# Nanobody mutants against PTS lactose/cellobiose transporter subunit IIA

The target is PTS lactose/cellobiose transporter subunit IIA from Erysipelotrichaceae.

Target sequence: MNKEECQLIACSVIANAGSAYDCFISAVKEADKGAFEAAENLMKNGDEYLLNAHRAQTDLLNAEMRGEEIPIGILMVHAQDHFMHAMTYKQSAADLIRLYKKMEGVKE

Starting nanobody, numbered sequentially along the chain: QVQLVESGGGLVQPRGSLRLSCAASGFTDDIYVMSWYRQAPGKEREMVSTIDLKDGFTNYSDSVKGRFTISRDNAKNTVYLHMNSLKPEDTAVYYCNAYDGRDNPWGQGTQVTVSS

Predicted starting complex, target first:
């Protein structure tokens, strides 16, 4: 795998993680308004972006297991920070939505 | 859709300077990363510089580090490449790329020629 391929993968992870985070932020805002169906749809959309970022990471692992050299640079490290941030916030967003449902008296 | 328009290329003498611009239009709120790439005749395209538009993180190839600076003007949806201490080896078509999680568009390119 060459440097350009790794840079493109890193940028894809950043963009997908960013899109996931924005979905989760918006989902909490919709739940705050009582719009729980919209919040759940935004959580699902965010999950799709996280899956895209995870697939890109799995492709790197598979290439390394095939014996390819992976030129990991600082941009890829930065990309991992964005990915972990979005994954962590997903859990917080889910908990906040559950809390807003309890405050509105919504039965699960 | 995002559209990218590059400008600022041209002919320059060695040790000279240029500033390239990449203006983004369309649904620009979804752009998370912008990059400059270049391709010289007969060579593979290579990354020059990348900027994370949300937090300002920058990255440079070893061949340009210390000579080129990437910067942003989020109010204008524009990214700049400030090129100093130009060398004949910097002669290439320079391309702008944006990552929006959808199309990830490219500009048409702008020619930079460093003549001896």
């Amino acid at each position: 795998m060459n440097k350009e391929e790794c840079q493109l993968i890193a940028c894809s992870v950043i963009a997908n993680a960013g899109s996931a985070y924005d979905c989760f932020i918006s989902a909490v805002k919709e739940a705050d308004k009582g719009a729980f169906e919209a919040a759940e749809n935004l959580m699902k959309n965010g999950d799709e972006y996280l899956l895209n970022a995870h697939r890109a990471q799995t492709d790197l692992l598979n290439a390394e297991m095939r014996g390819e050299e992976i030129p990991i640079g600082i941009l890829m490290v930065h990309a991992q920070d964005h990915f972990m941030h979005a994954m962590t916030y997903k859990q917080s967003a889910a908990d906040l939505i559950r809390l807003y449902k309890k405050m509105e008296g919504v039965k699960e | 859709q995002v559209q990218l328009v590059e400008s600022g290329g041209g002919l320059v003498q060695p040790r000279g300077s240029l500033r390239l611009s990449c203006a983004a239009s369309g649904f620009t709120d979804d752009i998370y990363v912008m990059s400059w790439y270049r391709q010289a005749p007969g060579k593979e395209r290579e990354m020059v510089s990348t900027i994370d538009l949300k937090d300002g993180f920058t990255n440079y190839s070893d061949s340009v580090k210390g000579r080129f600076t990437i910067s942003r003007d989020n109010a204008k949806n524009t990214v700049y490449l400030h090129m100093n201490s130009l060398k004949p080896e910097d002669t290439a078509v320079y391309y702008c790329n944006a990552y929006d999680g959808r199309d990830n568009p490219w500009g048409q390119g702008t020619q930079v020629t460093v003549s001896s």

All structures and effects described here come from a prediction model, and no binding was measured.

## 1. Y99F

The first mutant carries Y99F in the nanobody's CDR3 and is predicted to improve binding over the starting design. Tyr99 packs against the target's Leu8 and Cys11. Phenylalanine keeps these contacts and also reaches target Ser12.

The mutation removes only a hydroxyl group. A plausible reading is that this largely nonpolar stretch of helix suits an aromatic ring but offers too little to repay the cost of stripping water from a polar tip. Y99F is carried forward.

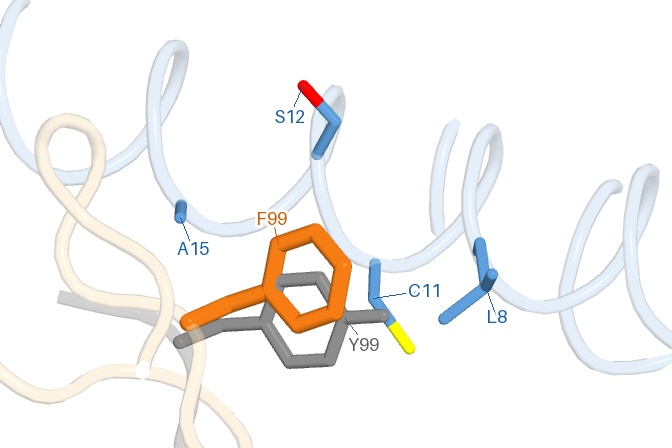
Y99F with target Leu8, Cys11, Ser12 and Ala15; in all close-ups the old side chain is gray, the new one orange and the target's residues blue. Here and below, any dashes link polar atoms that lie close in one sampled model; the text goes by what most predictions agree on, which may be fewer bonds.

## 2. N59Q

Adding N59Q in CDR2 is predicted to improve binding relative to the best design so far. Asn59 only grazes the target's Gln7, Ile74 and Leu75, whereas Gln59 hydrogen-bonds to Gln7 and packs against Ile74.

Glutamine offers the same amide as asparagine on a chain one methylene longer. The extra reach probably brings the amide to its partner while providing more surface to lay against the isoleucine. N59Q joins Y99F in the design.

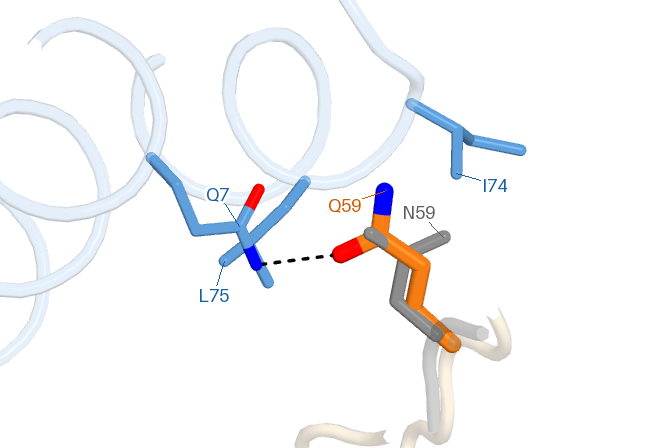
N59Q beside the target's Gln7, Ile74 and Leu75.

## 3. G101A

With G101A, in CDR3, the model predicts improved binding. Gly101 makes only marginal contact with target Ala15, Asn16 and Tyr49, while the alanine packs against Asn16 and Tyr49. Elsewhere, the nanobody's Asp55 gains a hydrogen bond to target His82.

The new methyl group may fill a small gap. Alanine also restricts the backbone more than glycine does, which could steady the loop. The mutation is kept, so the best design so far is Y99F/N59Q/G101A.

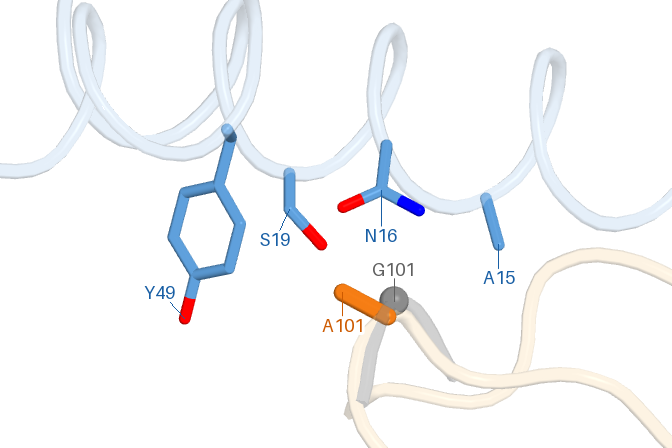
G101A with target residues Ala15, Asn16, Ser19 and Tyr49.

## 4. Y32G

Y32G, in CDR1, is predicted to impair binding severely. Tyr32 lies across the target's Ala15, Gly18 and Ser19 and hydrogen-bonds to Asp22 and the backbone of Gly18. Glycine holds no lasting contact with the target.

CDR2 adjusts too. Its Lys54 now packs against target Gly18 and forms a salt bridge with Asp22, and Gln59 takes up the contact with target Leu75 that Phe57 loses. Both Thr50 and Gln59 of the nanobody lose their hydrogen bonds to target Gln7. Small residues on a helix leave room for a ring to lie close, and the new contacts apparently cannot replace that fit. Tyr32 stays.

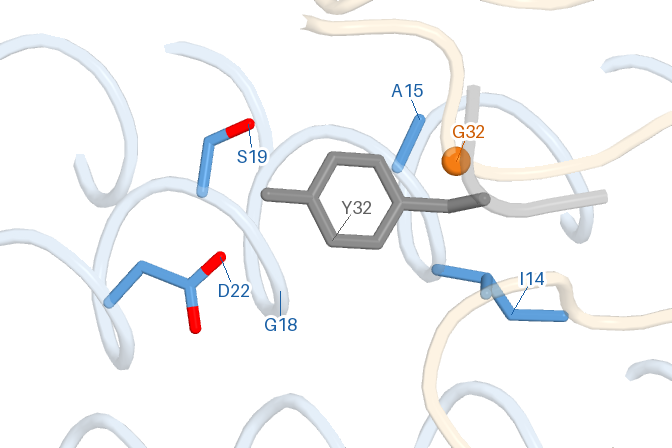
Y32G and the target's Ile14, Ala15, Gly18, Ser19 and Asp22.

## 5. F99Y

F99Y restores the original CDR3 tyrosine, now alongside Gln59 and Ala101, and is predicted to impair binding greatly. Like Phe99, the tyrosine packs against target Leu8, Cys11 and Ser12, and it adds a hydrogen bond to the backbone of Leu8.

The contacts alone do not explain the loss, although its direction agrees with the first mutant. A hydrogen bond need not be a net gain: the hydroxyl must give up water, and a helical backbone generally has partners already. Phe99 is retained.

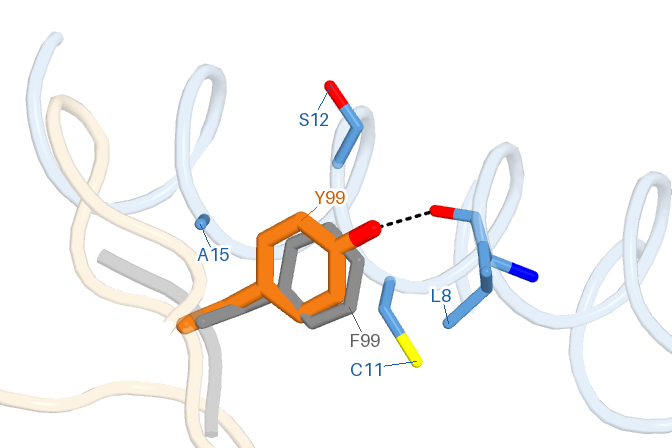
F99Y shown against Leu8, Cys11, Ser12 and Ala15 of the target.

## 6. A101W

Placing tryptophan in CDR3 through A101W is predicted to impair binding markedly. Ala101 packs against target Asn16 and Tyr49, but Trp101 keeps only Tyr49. The nanobody's Tyr32 also loses its contact with target Ser19.

The indole seems too large for the space that a methyl group occupies, and accommodating it may disturb the neighbouring CDR1. The design keeps alanine.

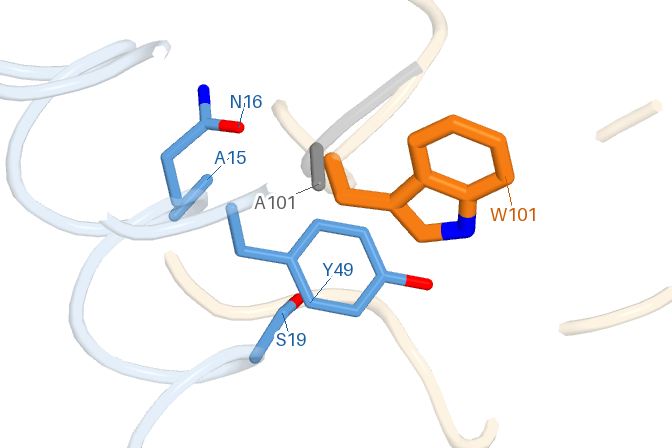
A101W with the target's Ala15, Asn16, Ser19 and Tyr49.

## 7. N104W

Another CDR3 mutation, N104W, leaves predicted binding essentially unchanged. Asn104 just brushes target Leu8, while Trp104 packs against target Ser12.

This position probably lies at the rim of the interface, where there is room for a large side chain but little to gain from one. A serine offers scant nonpolar surface to an indole. The mutation is not adopted.

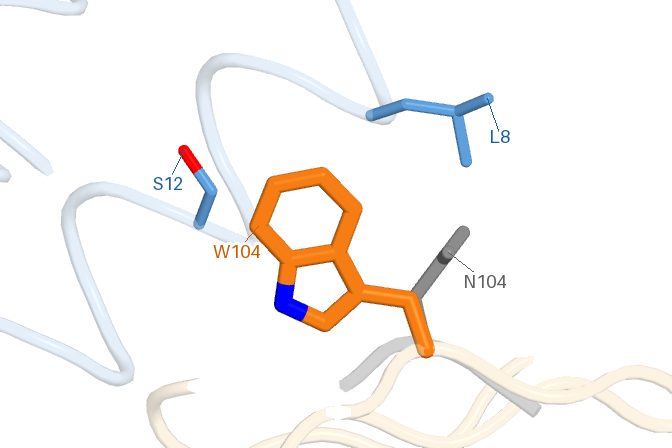
N104W next to target Leu8 and Ser12.

## 8. D52R

The CDR2 charge reversal D52R is predicted to impair binding drastically. Asp52 hydrogen-bonds to the target's His78 and His82 and packs against His78. With arginine, the model cannot place the nanobody reliably, so no new contacts can be described.

A short carboxylate is a natural acceptor for histidine. Arginine is much longer, positively charged and a donor, so crowding, mismatched polarity or both could be responsible. Asp52 remains.

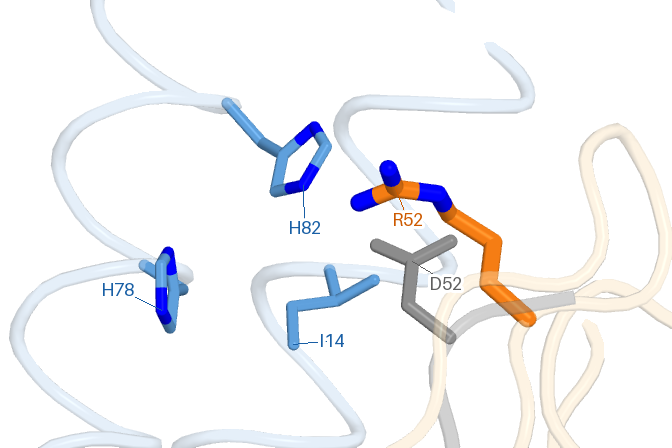
D52R with Ile14, His78 and His82 of the target.

## 9. F99L

For F99L in CDR3, the prediction is strongly impaired binding. Phe99 rests on target Leu8, Cys11 and Ser12, whereas the leucine mutant yields no trustworthy arrangement of the complex.

Hydrophobicity alone appears insufficient here. A smaller, branched side chain may fail to cover the helix as a flat ring does. Together with the tyrosine results, this points to a preference for an aromatic ring without a polar tip, and phenylalanine stays.

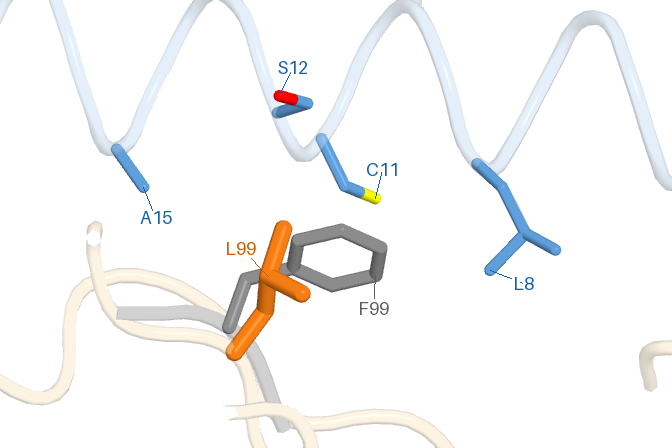
F99L beside target Leu8, Cys11, Ser12 and Ala15.

## 10. F57M

F57M, in CDR2, is predicted to impair binding. Phe57 spans the target's Ile74, Leu75 and His78, but methionine touches only His78. The hydrogen bonds from the nanobody's Thr50 and Gln59 to target Gln7 disappear as well.

A broad, rigid ring probably covers this hydrophobic patch better than a narrow, flexible chain, and may help hold the rest of CDR2 in position. The mutation is dropped.

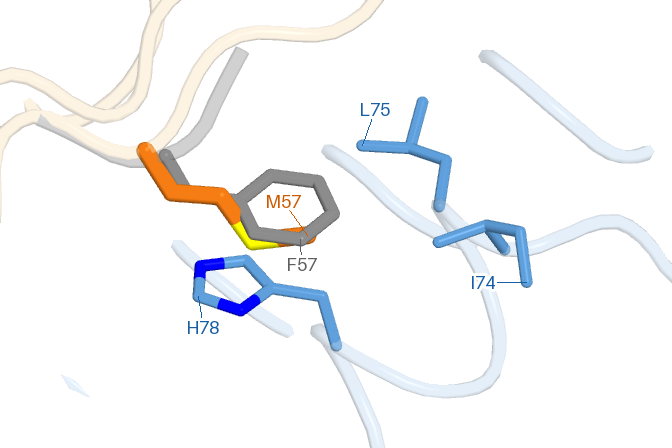
F57M and target residues Ile74, Leu75 and His78.

## 11. T50Y

The CDR2 mutant T50Y shows a large predicted impairment of binding. Thr50 hydrogen-bonds to target Gln7 and packs against Leu75, and tyrosine preserves only the packing. The nanobody's Met47 gains contact with Leu75, but Phe57 loses it. At target His78, the nanobody loses both the packing of Asp52 and the hydrogen bond from Asp55.

These scattered changes suggest that the ring wedges into a confined space and displaces its neighbours. Threonine is kept.

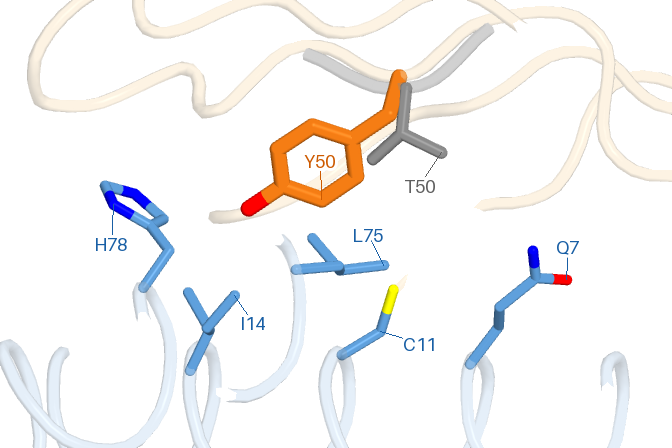
T50Y among the target's Gln7, Cys11, Ile14, Leu75 and His78.

## 12. D52I

D52I, also in CDR2, is predicted to have little effect on binding. The hydrogen bonds from Asp52 to target His78 and His82 are gone, and isoleucine instead packs against Ile14, Leu75 and His78. The nanobody's Lys54 gains a salt bridge with target Asp22, while Phe57 loses contact with target Ile74.

The gains and losses seem to cancel, so a negative charge is not essential here. Since aspartate and isoleucine fare alike, the trouble with arginine more likely stems from its length or positive charge than from the missing carboxylate. With no advantage to the swap, Asp52 stays.

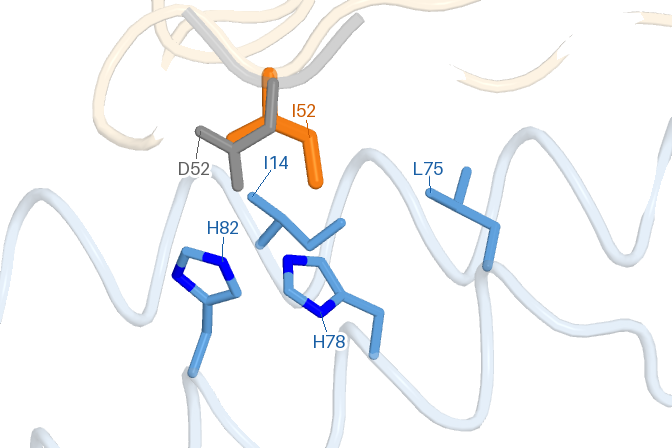
D52I with target Ile14, Leu75, His78 and His82.

## 13. A101L

Predicted binding is sharply impaired by A101L in CDR3. Leucine keeps the alanine's contacts with target Asn16 and Tyr49 and adds one with Ala15, so the contacts do not account for the result.

As with tryptophan, size is a possible cause: a side chain can touch more of the target while fitting it less comfortably. The best design so far is unchanged.

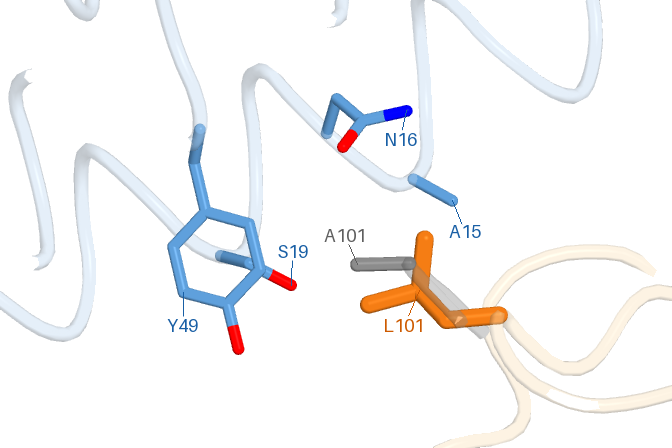
A101L shown with Ala15, Asn16, Ser19 and Tyr49 of the target.

## 14. Y32T

Y32T in CDR1 is predicted to impair binding, though less than Y32G. Threonine packs against target Ile14 and Ala15 but gives up the tyrosine's packing on Gly18 and Ser19 and its hydrogen bonds to Asp22 and the Gly18 backbone.

The packing that remains may explain why threonine does better than glycine. Although it also carries a hydroxyl, it seems too short to deliver that group to the tyrosine's partners. Tyr32 is retained.

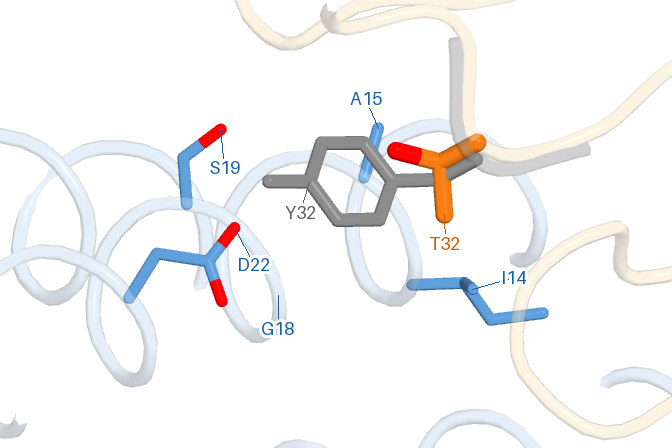
Y32T against target Ile14, Ala15, Gly18, Ser19 and Asp22.

## 15. V33F

At the adjacent CDR1 position, V33F is predicted to impair binding profoundly. Val33 packs against the target's Cys11 and Ile14, and with phenylalanine the model settles on no dependable binding mode.

Both side chains are nonpolar, so bulk or shape is the likelier problem. Valine may already fill the space against the helix, and it stays in the design.

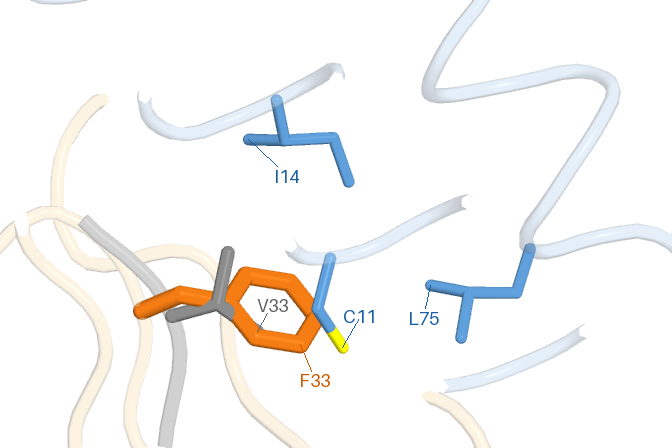
V33F with the target's Cys11, Ile14 and Leu75.

## 16. A101Y

The CDR3 mutation A101Y is predicted to impair binding substantially. Tyr101 keeps the alanine's contact with target Tyr49 but exchanges Asn16 for Ser19, while the nanobody's Tyr32 loses its own contact with Ser19.

The new ring may intrude on space that Tyr32 uses. Tryptophan, leucine and tyrosine all fare far worse than alanine, which suggests a tight size limit. The mutation is not kept.

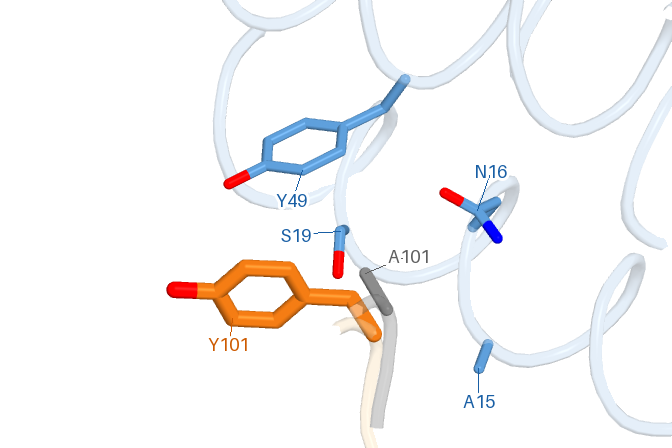
A101Y beside target residues Ala15, Asn16, Ser19 and Tyr49.

## The resulting design

The best design overall is Y99F/N59Q/G101A. It is predicted to bind far better than the starting nanobody, and its interface is modelled with confidence.

Final sequence: QVQLVESGGGLVQPRGSLRLSCAASGFTDDIYVMSWYRQAPGKEREMVSTIDLKDGFTQYSDSVKGRFTISRDNAKNTVYLHMNSLKPEDTAVYYCNAFDARDNPWGQGTQVTVSS

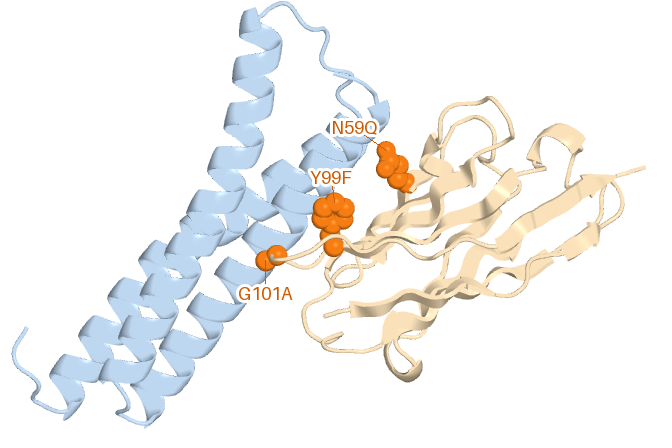
The whole final complex, with the target in pale blue, the nanobody in pale orange and the side chains that differ from the start as orange spheres.

## What this target wants from a binder

Along the target helix that includes Leu8 to Asp22, the predictions favor aromatic rings at specific places: Phe99 over Leu8, Cys11 and Ser12, and Tyr32 over Ala15, Gly18 and Ser19, within hydrogen-bonding reach of Asp22. They favor small side chains nearby, with Val33 against Cys11 and Ile14, and Ala101 against Asn16 and Tyr49.

In CDR2, they favor Phe57 on the target's Ile74, Leu75 and His78, with compact Thr50 and the longer Gln59 bonding to target Gln7. Position 52 accepts either aspartate, which joins the nanobody's Asp55 in bonding to target His78 and His82, or isoleucine, which packs instead. Framework residues Tyr37, Arg45, Met47 and Trp106 contact the target's Glu4, Gln7 and Leu8, but their importance is untested.

The predictions disfavor bulky side chains at nanobody positions 33, 50 and 101, arginine at 52, tyrosine in place of Phe99, and loss of the ring at 32, 57 or 99. Tryptophan at 104 brings no predicted benefit. Every predicted gain comes from adding or removing a single non-hydrogen atom, suggesting that this surface rewards a precise fit more than added bulk.